Reading a nanobody interface with para-aminobenzoate synthase

The target is para-aminobenzoate synthase from Cytophagales, an enzyme that helps make a precursor of folate. The chain used here may be just one domain of it.

Target sequence: MLLLLDNFDSFTYNLVDYFGRLGVEVKVVRNDVPLQELQKLPVEAVVLSPGPGAPRGAGSLMEVIFHYHERVPMLGICLGHQALGEFFGAKLEKGLRPMHGKISEIICQADPIFEGLPATMPVVRYHSLVLRHVPESMIPLAHTQEGELMAFRHRELPLYALQFHPEAALTTYGLHMLQNWLRIANFTG

The binder is a nanobody, a single antibody domain of 122 residues, and it starts as: QVQLQESGGGLVQAGGSLRLSCAVSGSSFSLSIKDWYRQAPGKQRELVASLYNRSLTYYADSVKGRFTITRDNAKNTVYLQMNSLKPEDTAVYYCHAIRRGPGGGGRGEHYWGQGTQVTVSS

Co-folded model of the target and the binder:
């Protein structure tokens, strides 16, 4: 089962639709459901949705990360990127400017999540906070030209995170990134 | 091949203590998590305690403050110290672990021990 932890995000069902196009059914659970109820489900991978505010105020988000971070593959998106980064010791700070649906170019490192994609690509951003002071356990995968972190993975664990919105239509290669992540997670629905 | 062997179960009076052991053997020890689960008759298997690689620990609410999970790396053994035992702790206790390949990819391989019976009499 692919669990999508919904942080009360307006675009959650765009993610559901994208995974459906890739042949994967997702179980959507909101972040106000206690961890004990999630522990009853046969979870095989976790997606952490975008959402408002900061990670520490987003219901069970940090508990879900604590429970699952060594158990299953995980993908954090926007708020989920910030939550995973903070969990591993990065600092969440104000970015250079608030982003409200703006398109940025990102510069990507070689990595399986970008397999078959160009080294630079357009992405849609909806955030005012970014991760800084990245610890050694996190491997940066993409930045803006200004140096703001846009993607990372964990060095040892099957954990990926994207600060931008792969589910947005103007994130041209977003569906392909999700397909690459499903391959990395060995998850074929 | 990773193998898990539980020991230390038995009959104990309420309020007593037991220490369960899970000996881990096999080729590679890149195990991410070591868990203790338990299953009482007619109930679903439940997570009791977890030891993560970062030395983080988890305990179910029903055992918090009474049970302690530890690891002896030299012996490749995980322990569950169970204090202040209650009749509702009566169950088969299972050791569980996850092994991941190099680079941490995929969903990992799950390993289970055979279980050891713990019976707490009132």
């Amino acid at each position: 089962m692919l669990l999508l932890l919904d942080n009360f995000d307006s675009f959650t069902y765009n993610l559901v639709d994208y995974f459906g196009r890739l042949g994967v059914e997702v179980k959507v659970v909101r972040n106000d459901v206690p961890l004990q109820e999630l522990q009853k489900l046969p979870v095989e991978a976790v997606v952490l949705s975008p959402g408002p505010g900061a990670p520490r105020g987003a219901g069970s988000l940090m508990e879900v990360i604590f429970h699952y971070h060594e158990r299953v593959p995980m993908l954090g998106i926007c708020l989920g990127h910030q939550a995973l980064g903070e969990f591993f010791g990065a600092k969440l700070e104000k970015g250079l400017r608030p982003m409200h649906g703006k398109i940025s170019e990102i510069i990507c490192q070689a990595d399986p999540i970008f397999e078959g994609l160009p080294a630079t690509m357009p992405v849609v951003r909806y955030h005012s906070l970014v991760l800084r002071h990245v610890p050694e356990s996190m491997i940066p995968l993409a930045h803006t030209q200004e140096g703001e972190l846009m993607a990372f993975r964990h060095r040892e664990l099957p954990l990926y995170a994207l600060q931008f919105h792969p589910e947005a239509a103007l994130t041209t290669y977003g569906l392909h990134m999700l397909q690459n992540w499903l391959r990395i997670a060995n998850f074929t629905g | 091949q990773v193998q898990l062997q539980e020991s230390g179960g038995g009959l104990v009076q309420a309020g007593g203590s037991l220490r369960l052991s899970c000996a881990v053997s096999g080729s590679s020890f890149s195990l991410s998590i070591k868990d203790w689960y338990r299953q009482a008759p007619g109930k679903q298997r439940e997570l009791v305690a977890s030891l993560y690689n970062r030395s983080l620990t988890y305990y179910a609410d029903s055992v918090k403050g009474r049970f302690t999970i530890t690891r002896d790396n030299a012996k490749n053994t995980v322990y569950l110290q169970m204090n202040s035992l209650k009749p509702e702790d009566t169950a088969v206790y299972y050791c569980h672990a996850i092994r991941r390949g190099p680079g941490g990819g995929g969903r990992g391989e799950h390993y289970w021990g055979q279980g050891t019976q713990v019976t707490v009499s009132s």

The site on the target runs from the helical residues Phe66, His67 and His69 into a loop carrying Glu70 through Pro73. Around these lie Glu44, Phe87 and Phe88, a loop from Arg155 to Pro158, and the stretch from Ile184 to Phe187. The nanobody meets this surface with its three variable loops, CDR1, CDR2 and CDR3. Numbering is sequential along each chain and follows no antibody scheme.

Every structure and every effect on binding here is computed, and none is measured. Each mutant is made from, and compared with, the best design so far, called the reference. Mutations always refer to the binder.

We begin with G103P, and predicted binding is greatly weakened relative to the reference. Gly103, in CDR3, only grazes the target's Arg155 and Glu156, yet with proline the binder can no longer be placed reliably. So light a contact does not explain the loss. Proline restricts the backbone, and the loop in this design may need glycine's freedom.

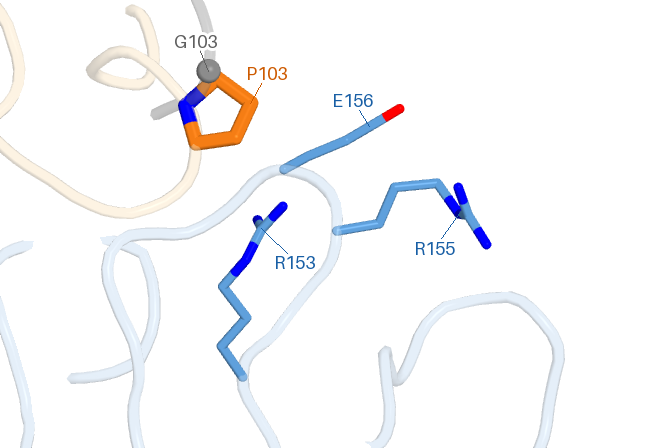
G103P near the target's Arg153, Arg155 and Glu156, with the old side chain gray, the new one orange and target residues blue. Here and below, any dashes link polar atoms that lie close in one sampled model; the text goes by what most predictions agree on, which may be fewer bonds.

Once D35W is in the sequence, affinity is expected to be far lower. The binder's Asp35, in CDR1, forms a salt bridge with the target's Arg71. Tryptophan removes the negative charge and adds a bulky ring, and either change could be why no dependable complex emerges.

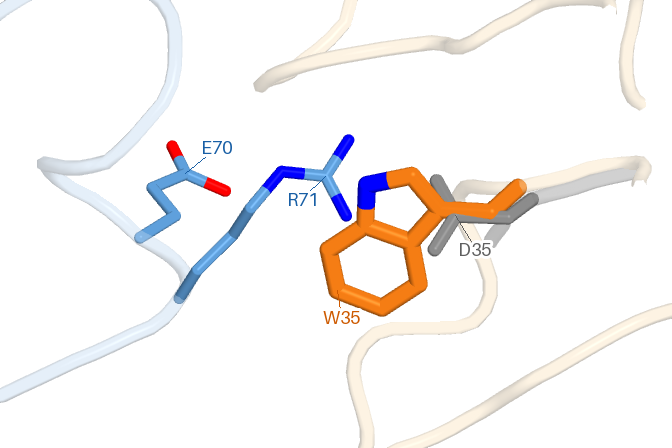
D35W laid onto the earlier design's pose, with the target's Glu70 and Arg71.

For the R107Y mutant, predicted binding deteriorates sharply. Arg107, in CDR3, forms a salt bridge with the target's Glu44, hydrogen bonds to the backbone of Asn186, and rests against Pro73 and Phe187. Tyrosine has no positive charge to offer Glu44, which plausibly contributes to the mutant's uncertain placement.

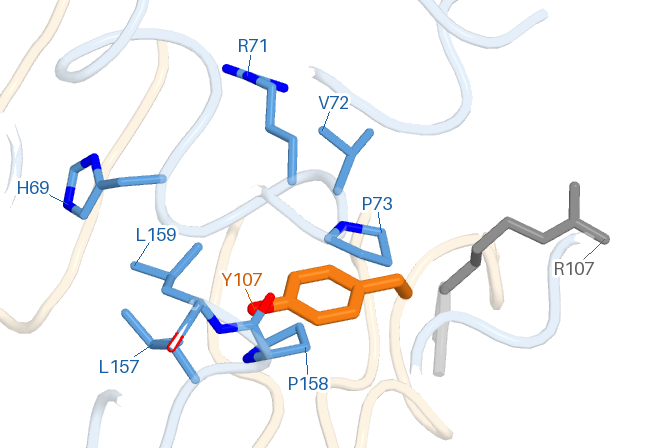
R107Y laid onto the earlier design's pose, with target residues including Arg71, Pro73 and Pro158.

The L56V mutant's affinity is estimated to be far below that of the reference. Leu56, in CDR2, lies against the target's Phe66, while the valine version finds no convincing position. Valine is also hydrophobic, but it is shorter and branches right beside the backbone, so it may fall short of the ring or disturb the loop.

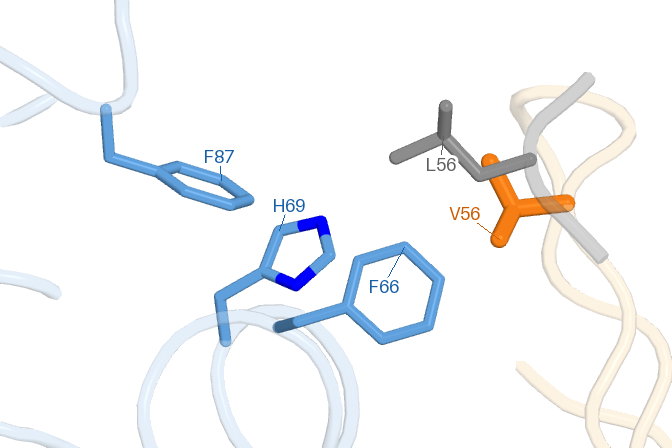
L56V with the target's Phe66, His69 and Phe87.

Next comes Y52S, and the computed verdict is a large loss. Tyr52, in CDR2, nestles against the target's Phe66, His67, His69 and Glu70, and hydrogen bonds to Arg71 and to the backbone of Phe66 and His67. With serine, the binding geometry becomes unclear. Serine keeps a hydroxyl, but presumably cannot deliver it to the same place or fill the space the ring leaves.

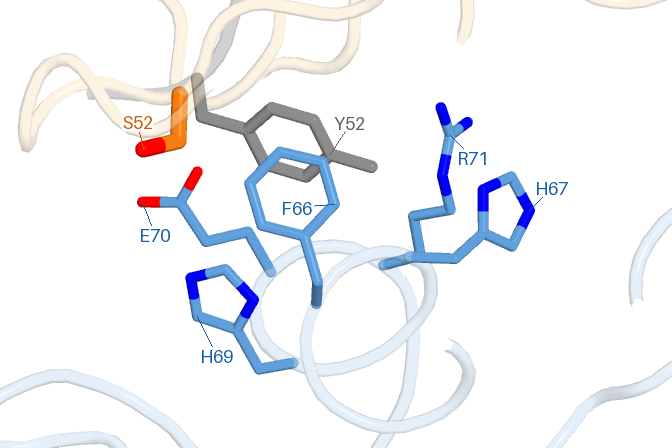
Y52S with the target's Phe66, His67, His69, Glu70 and Arg71.

Under S32N, predicted affinity moves steeply downward. Ser32, in CDR1, just brushes the target's Glu70, and the asparagine mutant has no trustworthy docked arrangement. The larger side chain might crowd this spot, but the contacts do not settle the cause.

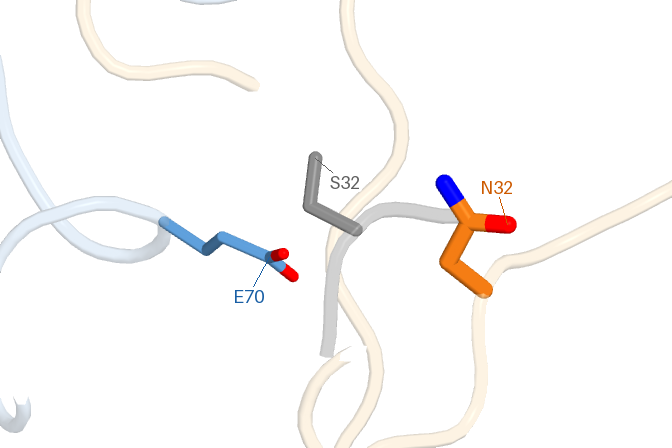
S32N laid onto the earlier design's pose, beside the target's Glu70.

With L56E, modelled binding improves, and this mutant becomes the reference. Glu56 leans on the target's Phe66 as leucine did, so the contacts alone do not explain the gain. Compare it with valine, though. Leucine and glutamate both reach farther and neither branches at the first side-chain carbon, which suggests that shape matters more here than hydrophobicity.

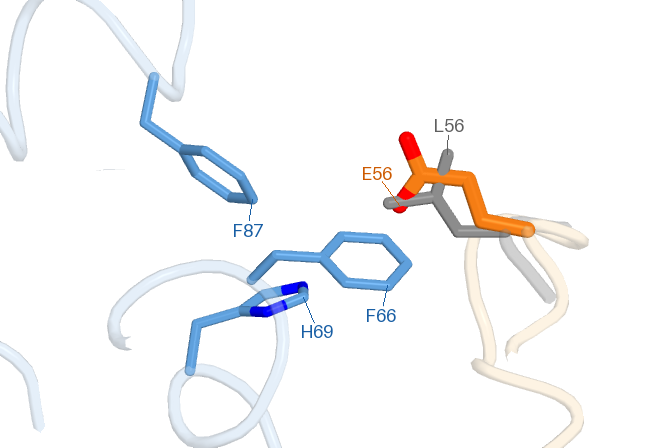
L56E with the target's Phe66, His69 and Phe87.

Once Y52R is added, affinity is predicted to be much lower. In the reference, Tyr52 still hydrogen bonds to the backbone of the target's Phe66 and His67 and sits against Phe66, His69 and Glu70. Arginine is long and can donate hydrogen bonds, yet it yields no reliable complex. Together with the serine result, this points to a need for tyrosine's rigid ring with a hydroxyl at its tip.

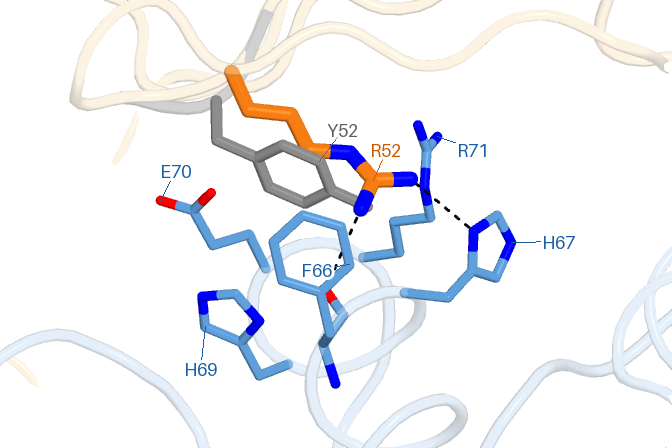
Y52R with the target's Phe66, His67, His69, Glu70 and Arg71.

For R107E, binding is expected to deteriorate badly. The binder's Arg107 pairs with the target's Glu44 and hydrogen bonds to the backbone of Asn186. Glutamate would set one negative charge against another and give up the hydrogen bond donor, a likely reason why this mutant cannot be positioned with any certainty.

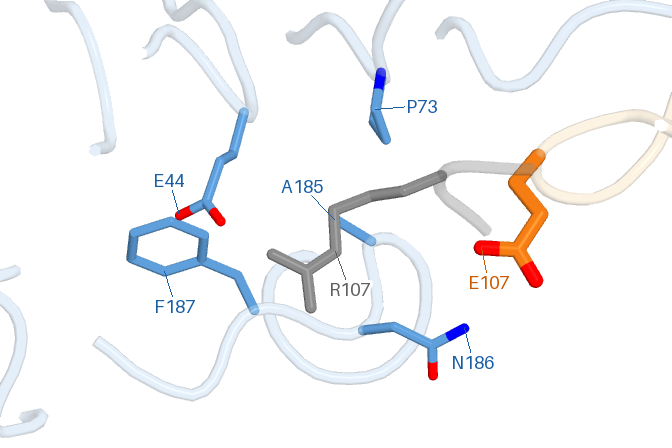
R107E with the target's Glu44, Pro73 and Ala185 through Phe187.

The R54E mutant's estimated affinity is much lower than the reference's. Arg54, in CDR2, lies against the target's Phe87, and the glutamate version has no well-defined place on the target. Arginine's long, positive side chain suits an aromatic neighbor, whereas glutamate may be repelled by the target's nearby Glu70. A charge change that helps at position 56 does not transfer two residues away.

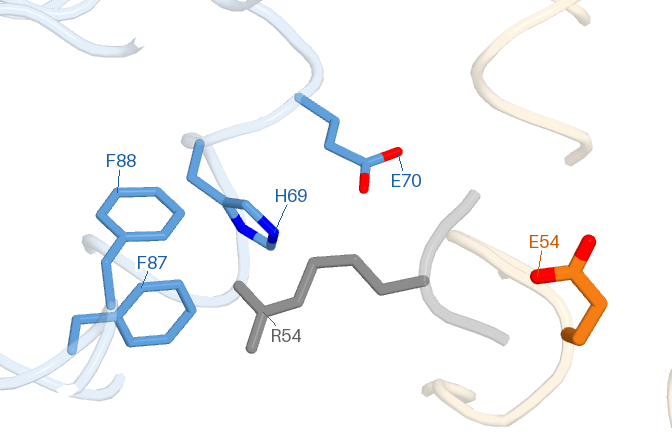
R54E laid onto the earlier design's pose, with the target's His69, Glu70, Phe87 and Phe88.

For R100F, the computed verdict is a gain, and the mutation joins L56E in the reference. Arg100, in CDR3, hydrogen bonds to the backbone of the target's Arg71 and touches Pro158. Phenylalanine gives up that bond but settles against Glu70, Arg71, Val72, Leu157 and Pro158. Covering this partly hydrophobic patch with a ring appears to be worth more than the lost hydrogen bond.

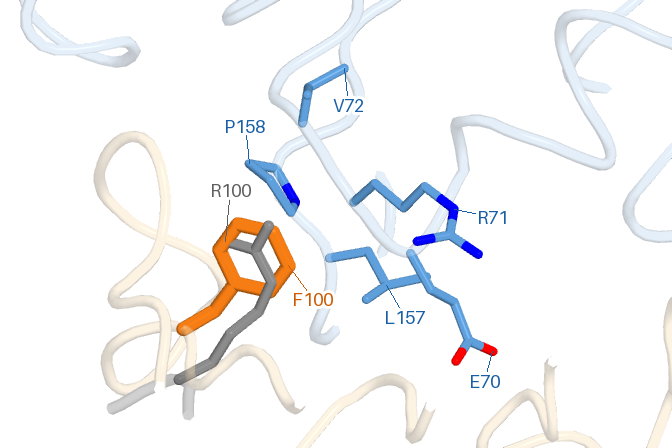
R100F with the target's Glu70, Arg71, Val72, Leu157 and Pro158.

Under R107E, now tried alongside Phe100, predicted affinity again moves far downward. In this reference, Arg107 keeps its salt bridge to the target's Glu44 and its bond to the Asn186 backbone, and also contacts Pro73 and Phe187. Glutamate once more leaves the complex unresolved, so the better fit at position 100 seems unable to offset the charge reversal.

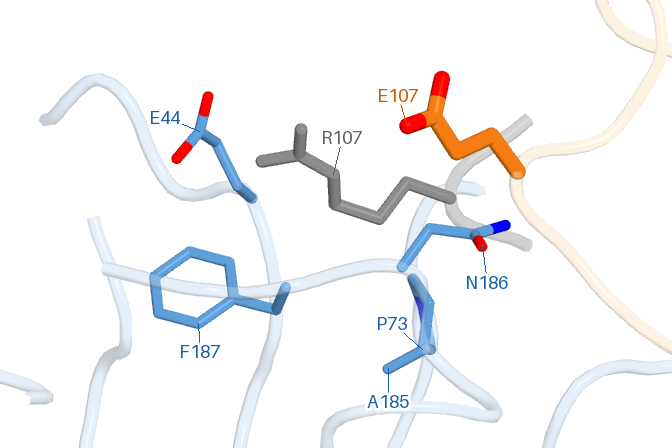
R107E with the target's Glu44, Pro73, Ala185, Asn186 and Phe187.

With T57V, modelled binding is essentially unchanged, and the reference keeps its threonine. Both side chains at this CDR2 position only skim the target's Phe66. They are nearly the same shape, and exchanging a hydroxyl for a methyl probably matters little so far out on the rim.

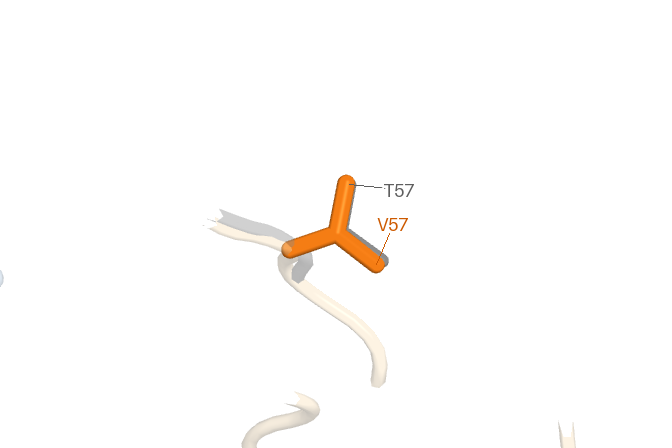
T57V, with no target residue close enough to be drawn.

Once I33V is in place, affinity is expected to be higher, and the mutation is carried forward. Ile33, in CDR1, rests on the target's Arg71. Val33 keeps that contact, also touches Glu70, and hydrogen bonds to Glu70 through its own backbone. Elsewhere, the binder's Tyr52 regains its hydrogen bond to Arg71. Trimming one carbon may let the binder seat more snugly on this loop.

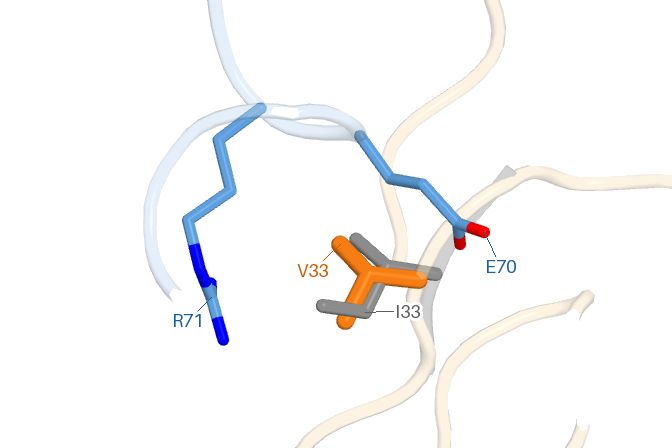
I33V with the target's Glu70 and Arg71.

When R107E is made in this updated reference, predicted binding again deteriorates severely. This time the mutant can be placed, so we can see what goes missing. Arg107's salt bridge to the target's Glu44, its bond to the Asn186 backbone and its contact with Pro73 all disappear, and Glu107 merely grazes Ala185 and Asn186. As with tyrosine, the missing positive charge is a likely cause.

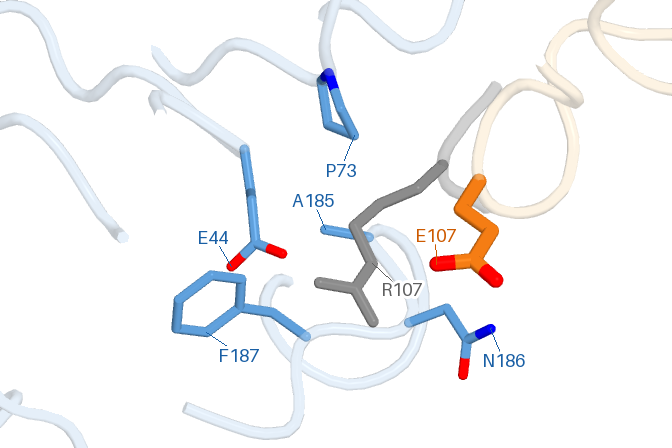
R107E beside the target's Glu44, Pro73, Ala185, Asn186 and Phe187.

Revisited in the current reference, G103P gives an estimated affinity close to that of the reference, and glycine stays. Gly103 lightly touches the target's Arg153, Arg155 and Glu156, whereas proline makes no lasting contact. The binder's Gly106 loses its backbone hydrogen bond with Ile184, and Arg107 trades contact with Pro73 for contact with Asn186. The same mutation was very costly at the start, so glycine is not a fixed requirement. The three retained mutations may together let the interface tolerate a shift in CDR3.

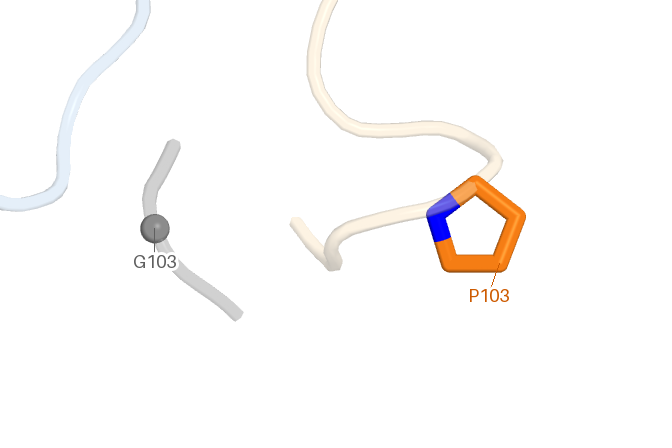
G103P with the old binder laid onto the new pose, and no target residue close enough to be drawn.

The best design overall carries I33V, L56E and R100F. It is predicted to bind far better than the starting nanobody, although confidence in its modelled interface is only moderate.

Final sequence: QVQLQESGGGLVQAGGSLRLSCAVSGSSFSLSVKDWYRQAPGKQRELVASLYNRSETYYADSVKGRFTITRDNAKNTVYLQMNSLKPEDTAVYYCHAIRFGPGGGGRGEHYWGQGTQVTVSS

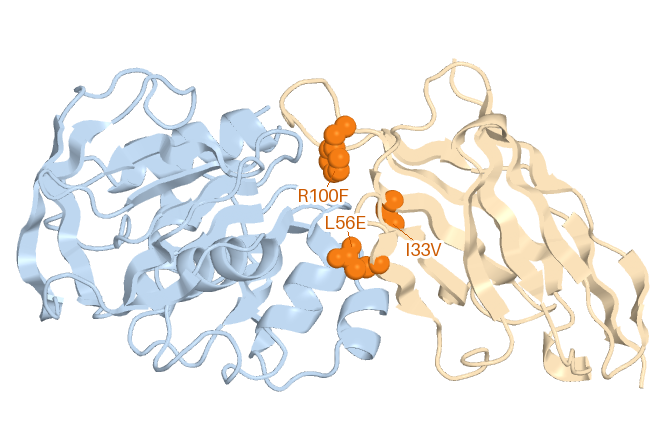
The whole final complex, with the target pale blue, the binder pale orange and the side chains that differ from the start as orange spheres.

The predictions favor a binder built around the target's Glu70 and Arg71. That means an acidic Asp35 to pair with Arg71, a compact Val33 against both residues, and Tyr52 reaching to the backbone of Phe66 and His67. They also favor an aromatic Phe100 over Val72, Leu157 and Pro158, a positive Arg107 facing Glu44, and Arg54 beside Phe87 and Phe88. Against Phe66, position 56 does best with glutamate among the residues tried, while position 57 accepts threonine or valine.

The changes the predictions disfavor are glutamate at 54 or 107, tyrosine at 107, tryptophan at 35, serine or arginine at 52, valine at 56 and asparagine at 32. Proline at 103 is at best neutral in these models, and its cost depends on the rest of the binder.